Designing a minibinder for a DZANK-type domain-containing protein

The target is a DZANK-type domain-containing protein from Deinococci.

Target sequence: MNHDLNWRGAANRREQDFSPLTYRLCPRCLRAVPGHSPEHYCVNDGTKLLSACPVCQAAILSPYALFCAGCGHPFSAAP

Starting binder sequence: SRPMIKFLLRRFPGISFERIKQIVQHIIFIRSLKTPRQRELVMERMLKDVAKKYGNPDLVRMIRMMINQ

Structure prediction before any mutation:
Amino acid sequence: MNHDLNWRGAANRREQDFSPLTYRLCPRCLRAVPGHSPEHYCVNDGTKLLSACPVCQAAILSPYALFCAGCGHPFSAAP
Amino acid sequence: SRPMIKFLLRRFPGISFERIKQIVQHIIFIRSLKTPRQRELVMERMLKDVAKKYGNPDLVRMIRMMINQ
């Protein structure tokens, strides 16, 4: 078991550089879950969730993503 | 992002720090999209969810302003 580094490591400032949350996203229905979720397949339709853009591999940084911010690739064929 | 976090925390003290960080991350994401049409589509998707989750039209208006500044 490793030690707890969350807020105990924040002896600095809580405003220090924040790592962005990542998400998994269903390419069929656009359902999003946090990247740390145990959900790897969409509960709506069983489709495997994307964890990154399939074109440029940029991380998915929003649950509202319709398009990749890195390259503009749409995450669903049916916008 | 730190100034946006401080502003929203002060303006909406009932929203947790974790939730405010998520909101700011989403604003930054939307502003980084390649075209104005893409930004508009994703913004409207976010604002619908924010309205549902928080029931606070001032929050919706503020997020819209921050995306468009």
């Amino acid at each position: 078991m490793n030690h707890d580094l969350n807020w105990r490591g924040a002896a600095n400032r809580r405003e220090q550089d924040f790592s962005p949350l990542t998400y998994r996203l269903c390419p069929r229905c656009l359902r999003a879950v946090p990247g740390h979720s145990p959900e790897h397949y969409c509960v709506n339709d069983g489709t495997k969730l994307l964890s990154a853009c399939p074109v440029c591999q940029a991380a998915i940084l929003s649950p509202y993503a319709l398009f990749c911010a890195g390259c503009g690739h749409p995450f669903s064929a049916a916008p | 992002s730190r100034p946006m976090i401080k502003f929203l925390l002060r303006r909406f003290p009932g929203i947790s720090f974790e939730r405010i960080k998520q909101i700011v991350q989403h604003i930054i994401f939307i502003r980084s999209l390649k075209t104005p049409r893409q930004r508009e589509l994703v913004m409207e998707r976010m604002l619908k969810d924010v309205a549902k989750k928080y029931g606070n039209p001032d929050l919706v208006r503020m997020i819209r302003m921050m995306i468009n500044q």

Nothing here is measured in a lab: the structures are predicted, and each effect is judged from the computed interface.

1. What happens if we change the binder's glutamine 25 to arginine and phenylalanine 29 to glutamate? Result: predicted affinity falls, and the starting design stays. Gln25 hydrogen-bonds to the target backbone at Leu21 and Leu61, while Phe29 rests against the target's Leu61, Ser62, Ala65 and Ala69. The variant cannot be placed reliably. A carboxylate probably suits that largely nonpolar patch poorly, though either change could be responsible.

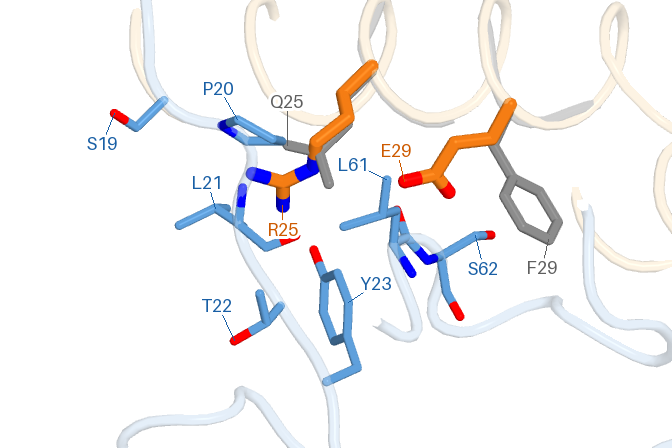
Phenylalanine 29 to glutamate and glutamine 25 to arginine are overlaid on the earlier pose near target Leu21, Leu61 and Ser62, with old side chains gray, new ones orange and target residues blue. Throughout, dashed lines are the polar contacts of just the one model drawn; some don't hold up in repeat predictions, and the text doesn't count them.

2. How does the binder fare with glutamine 25 to methionine and arginine 45 to leucine? Result: the modelled interface deteriorates, so neither change is kept. Arg45 hydrogen-bonds to the backbone of target Leu30 and lies against target Tyr64 and Leu66. Both replacements give up hydrogen-bonding groups, but the variant's position is uncertain and their effects cannot be separated.

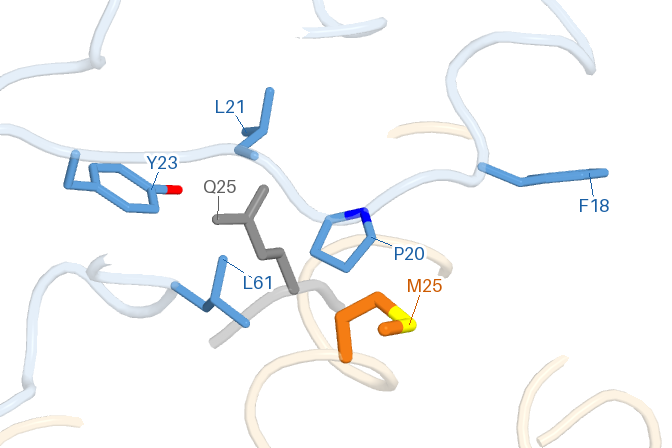
Glutamine 25 to methionine is shown beside target Pro20, Leu21 and Leu61.

3. What about changing the binder's glutamine 22 to tyrosine, glutamine 25 to methionine and histidine 26 to alanine? Result: predicted affinity rises, making this the best design so far. The binder shifts. Tyr22 keeps the contact with target Leu21, Met25 has no consistent partner, and Ala26 touches target Tyr64 without histidine's reach to Tyr23 and Pro63. Binder Phe29 also leaves target Leu61. These losses do not explain the gain, and no single change can take the credit.

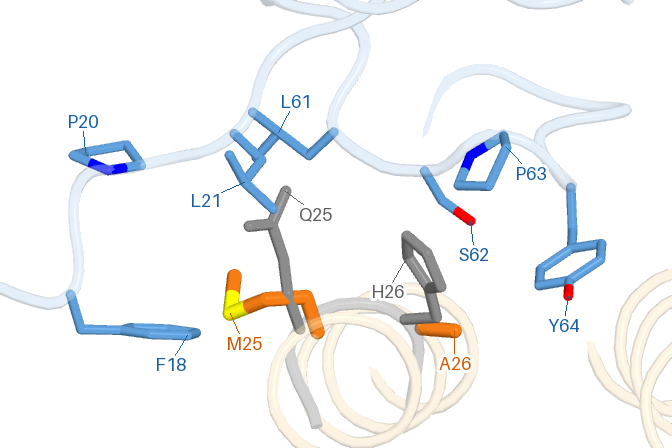
Histidine 26 to alanine and glutamine 25 to methionine appear with target Leu21, Pro63 and Tyr64.

4. What follows from changing the binder's serine 1 to leucine, valine 42 to isoleucine and arginine 45 to tyrosine? Result: the combination is predicted to be severely damaging and is dropped. Ser1 only grazes target Phe18, but Val42 and Arg45 both lean on target Tyr64 and Leu66, with Val42 also reaching Phe67. No dependable arrangement emerges. A larger branched side chain and a rigid ring may fit this loop badly.

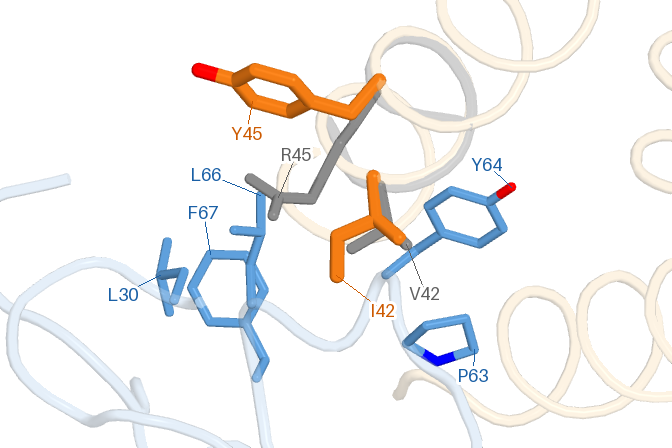
Arginine 45 to tyrosine and valine 42 to isoleucine are overlaid on the earlier pose beside target Tyr64, Leu66 and Phe67.

5. And if the binder's valine 42 to isoleucine and arginine 45 to tyrosine come with serine 32 to aspartate? Result: predicted affinity falls sharply again, leaving the round 3 design in place. Ser32 merely brushes target Ala69, and the variant's contacts are unresolved. The repeated loss casts suspicion on the two shared changes without distinguishing between them.

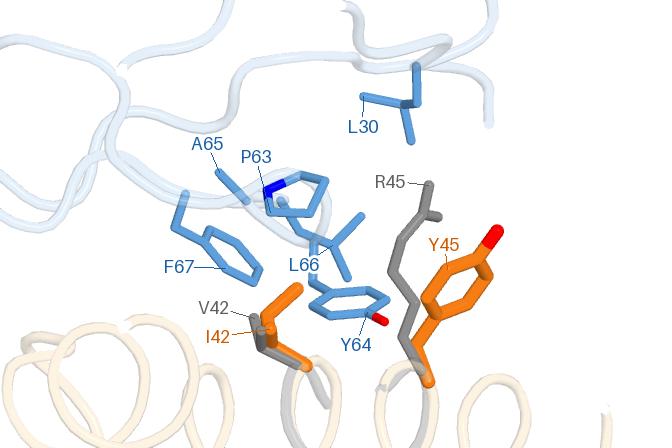
Arginine 45 to tyrosine and valine 42 to isoleucine are set on the earlier pose near target Tyr64, Ala65, Leu66 and Phe67.

6. What does the binder's alanine 26 to serine do by itself? Result: the modelled interface improves, and serine is carried forward. It preserves alanine's contact with target Tyr64 and adds a hydrogen bond to target Ser62. The likely benefit is a hydroxyl that reaches a polar partner while adding little bulk.

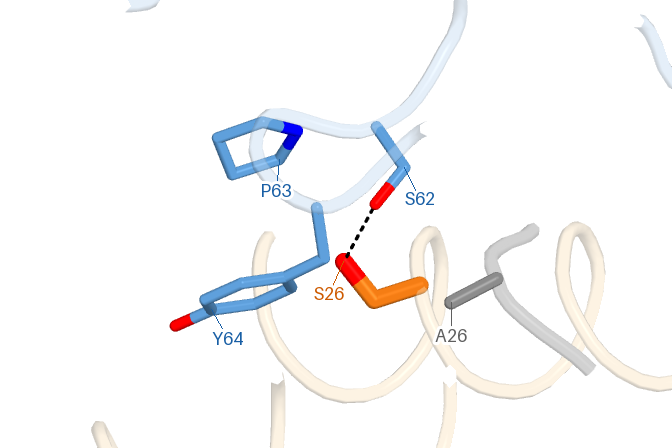
Alanine 26 to serine is shown with target Ser62, Pro63 and Tyr64.

7. What should we expect from the binder's lysine 6 to valine and glutamine 38 to valine? Result: predicted affinity falls steeply, and the pair is discarded. Lys6 has no regular target partner, whereas Gln38 lies against target Phe67 and hydrogen-bonds to the backbone of target Gly72. Valine's short side chain cannot make that bond, a plausible cause, although the variant is too uncertainly placed to tell.

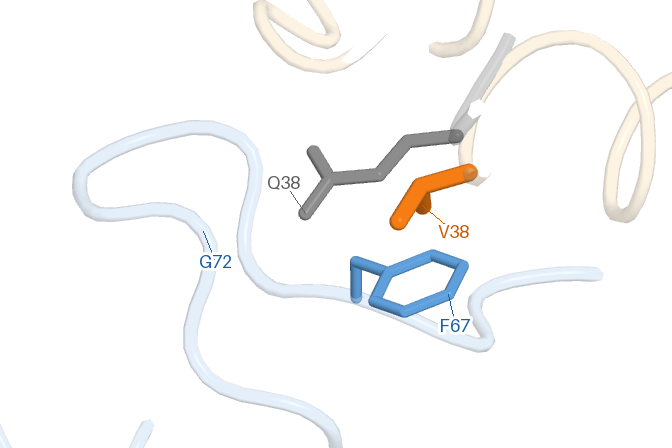
Glutamine 38 to valine is overlaid on the earlier pose beside target Phe67 and Gly72.

8. How does the binder respond to glutamate 18 to tyrosine, serine 32 to arginine and arginine 45 to lysine? Result: the modelled interface deteriorates badly, so the round 6 design stays. Glu18 and Ser32 have little contact with the target, while Arg45 touches target Leu30, Tyr64 and Leu66 and bonds to the Leu30 backbone. That makes losing arginine the natural suspect, but there is no trustworthy structure of the variant complex to check.

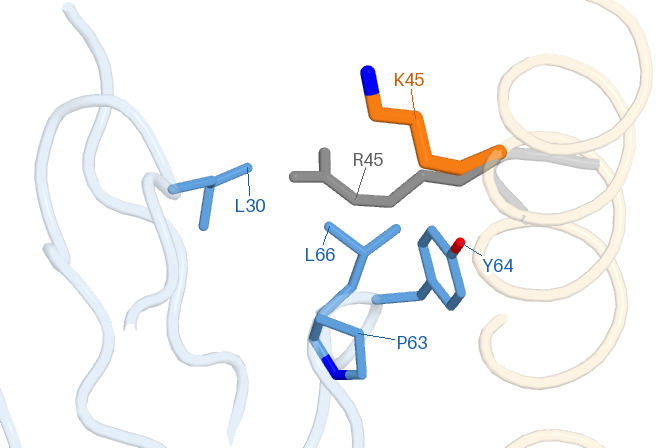
Arginine 45 to lysine is set on the earlier pose near target Leu30, Tyr64 and Leu66.

9. What if the binder takes serine 32 to leucine and leucine 33 to valine? Result: this pair is predicted to be highly damaging and is set aside. Leu33, in a binder loop, nestles against target Phe67 and Ala69. The variant finds no clear seat on the target. Valine may be too short for that hydrophobic contact, or the added bulk at position 32 may interfere.

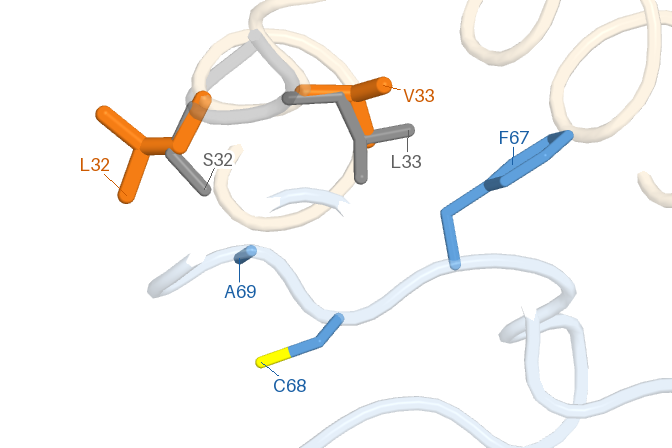
Leucine 33 to valine and serine 32 to leucine are overlaid on the earlier pose near target Phe67, Cys68 and Ala69.

10. What is the effect of the binder's methionine 25 to glutamate alone? Result: predicted affinity falls a long way, and methionine stays. In the best design so far, Met25 touches target Leu21; glutamate hydrogen-bonds to that residue's backbone instead. Binder Lys21 gains a bond to the backbone of target Ser19, while binder Arg45 loses its packing against target Leu30. This exchange does not readily explain so large a loss.

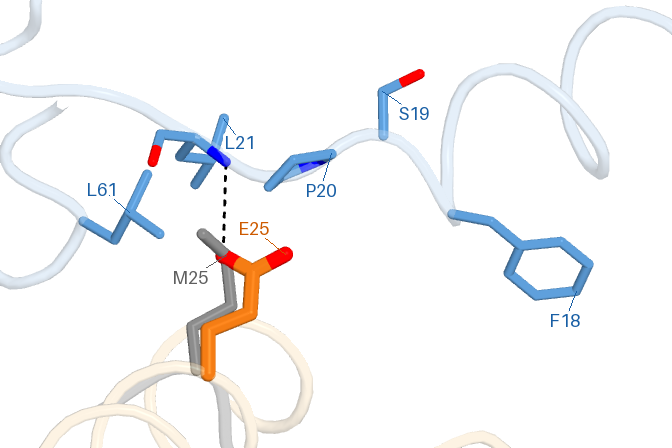
Methionine 25 to glutamate appears beside target Ser19, Pro20 and Leu21.

11. Where do the binder's serine 26 to histidine, phenylalanine 29 to alanine and serine 32 to alanine lead? Result: the modelled interface deteriorates severely, and none is retained. The changes remove the hydroxyl that bonds to target Ser62 and the ring that covers target Ser62, Ala65 and Ala69. Either loss could account for the lack of a well-defined complex.

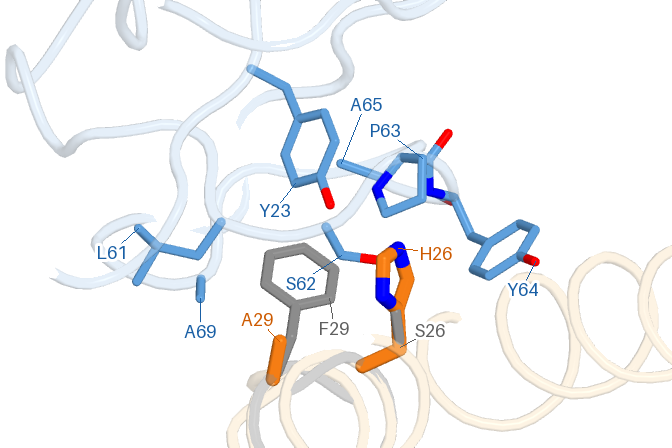
Phenylalanine 29 to alanine and serine 26 to histidine are set on the earlier pose near target Ser62, Tyr64, Ala65 and Ala69.

12. What comes of the binder's arginine 2 to lysine, tyrosine 22 to tryptophan and leucine 41 to valine? Result: predicted affinity falls heavily, so the round 6 design stands. Arg2 hydrogen-bonds to target Asn12 and touches target Glu15, Tyr22 meets target Leu21, and Leu41 meets target Phe67. Each replacement keeps its chemical class but alters size or shape, which may matter here. With the new contacts unknown, the cause stays open.

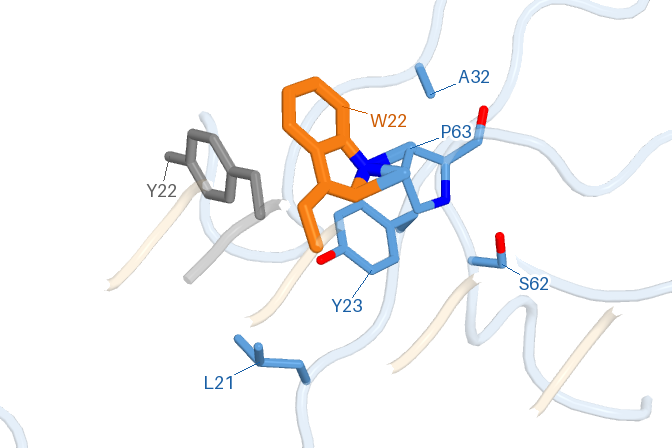
Tyrosine 22 to tryptophan is shown with target Leu21, Tyr23 and Pro63.

13. How about the binder's phenylalanine 29 to tyrosine with arginine 45 to lysine? Result: the pair is predicted to be damaging and is not kept. The binder sits differently, with Tyr29 against target Tyr64, Ala65 and Phe67 and bonded to the Phe67 backbone. Lys45 touches target Gly72, having left arginine's partners Leu30, Tyr64 and Leu66. Losing that anchor may outweigh anything the new hydroxyl offers.

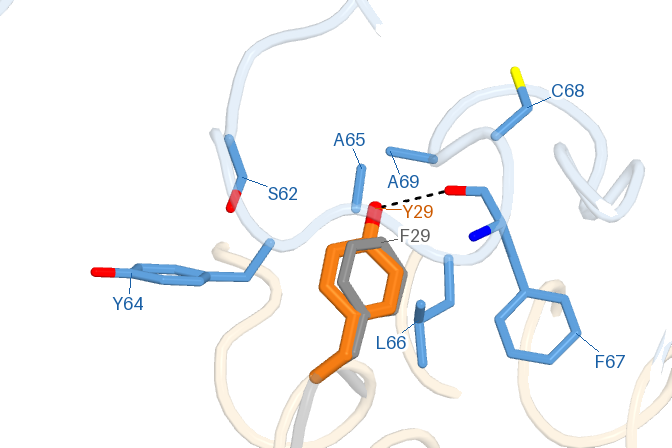
Phenylalanine 29 to tyrosine appears near target Tyr64, Ala65 and Phe67, with the old binder overlaid on the new pose.

14. What happens when the binder combines methionine 25 to glutamate with phenylalanine 29 to tyrosine? Result: predicted affinity rises, and both are carried forward. Tyr29 keeps the ring's contacts with target Ser62, Ala65 and Ala69 and adds hydrogen bonds to the target backbone at Leu66 and Phe67. Glu25 again trades packing for a bond to the backbone of target Leu21, and binder Lys21 gains backbone bonds at target Asp17 and Ser19. Only the tyrosine hydroxyl separates this design from that of round 10, so its bonds probably make the difference when Glu25 is present.

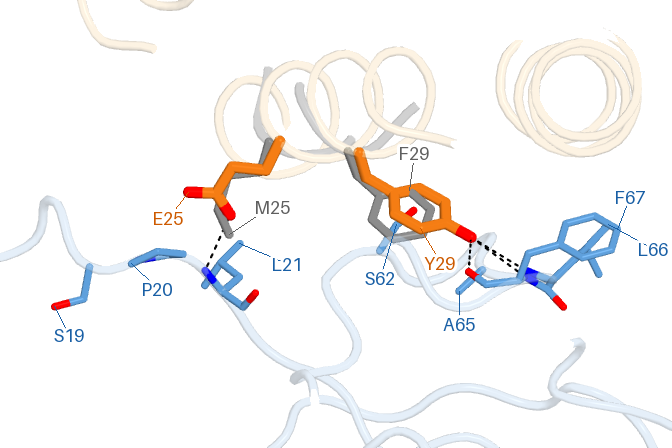
Phenylalanine 29 to tyrosine and methionine 25 to glutamate are shown with target Leu21, Leu66 and Phe67.

15. What do the binder's arginine 2 to glutamate and tyrosine 22 to glutamine bring? Result: the modelled interface improves, giving a new best design so far. Going into this round, Arg2 touches target Trp7 and Tyr22 touches target Tyr64. Afterwards, Glu2 lies against target Phe18 and the restored Gln22 against target Pro63. These swaps offer no clear explanation, and neither change is tested alone.

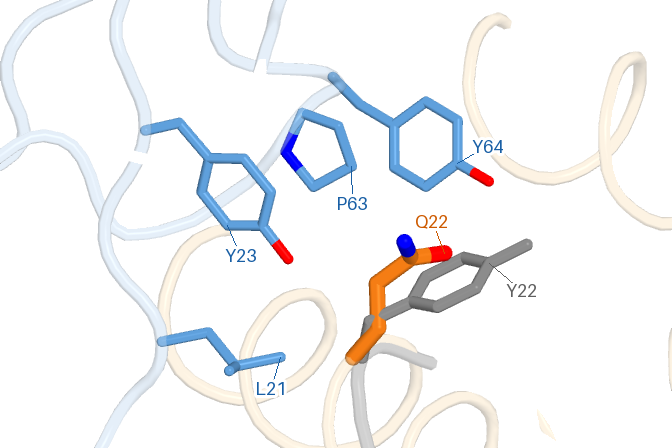
Tyrosine 22 to glutamine appears beside target Tyr23, Pro63 and Tyr64.

16. How does the binder's arginine 45 to lysine behave on its own? Result: it is predicted to be strongly damaging, and arginine stays. Arg45 bonds to the target backbone at Leu30 and Tyr64 and rests against target Tyr64 and Leu66. Lysine keeps only the packing with Tyr64. Since both are positive, the site appears to need arginine's broad, flat guanidinium group, which can donate hydrogen bonds in several directions.

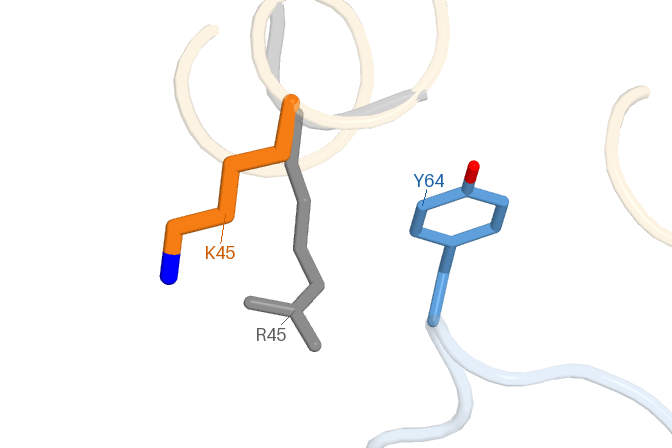
Arginine 45 to lysine is shown beside target Tyr64, with the old binder overlaid on the new pose.

17. What about the binder's glutamate 18 to tyrosine and valine 42 to threonine? Result: the pair is predicted to be advantageous and is kept. Tyr18 settles against target Leu21, which glutamate only skims, and binder Gln22 gains a hydrogen bond to target Tyr23. Thr42 has much lighter contact than valine with target Tyr64, Leu66 and Phe67. The new aromatic contact may help, but the two changes cannot be separated.

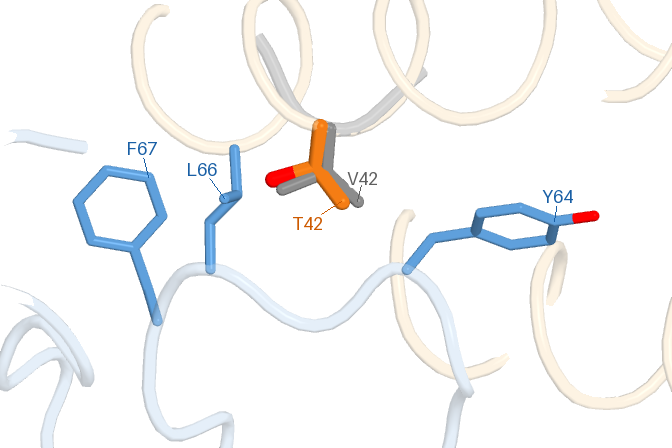
Valine 42 to threonine is shown with target Tyr64, Leu66 and Phe67.

The round 17 design is the best overall, with a confidently modelled interface and a predicted affinity far above that of the start.

Final binder sequence: SEPMIKFLLRRFPGISFYRIKQIVESIIYIRSLKTPRQRELTMERMLKDVAKKYGNPDLVRMIRMMINQ

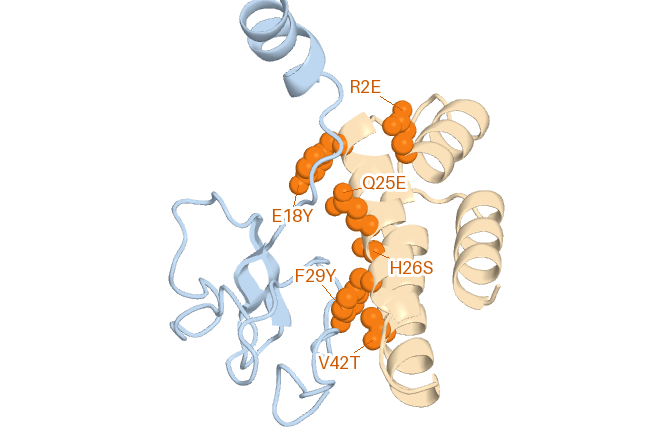
The whole final complex shows the target in pale blue and the binder in pale orange, with side chains that differ from the start as orange spheres.

What, then, does this target want from a binder? The predictions favor covering its loop from Ser62 to Gly72 while hydrogen-bonding to its exposed backbone. The clearest preference is arginine at binder position 45, which in the final design bonds to the target backbone at Leu30, Tyr64 and Ala65. Position 29 favors tyrosine, whose ring and hydroxyl both find partners, and position 26 favors a small serine that reaches target Ser62.

Around these, the models have binder Leu33, Gln38 and Leu41 surrounding target Phe67, and binder Met46 and Asp49 meeting target Tyr64, though none is tested alone. The target's loop from Gln16 to Leu21 is met by the binder's aromatic Phe17 and Tyr18, and by backbone bonds from its Lys21 and Glu25.

The predictions argue against replacing binder Arg45, even with lysine, and against using Glu25 without Tyr29. More tentatively, because these changes come in groups, they disfavor removing the ring at binder position 29 or shortening positions 33, 38 and 41 to valine.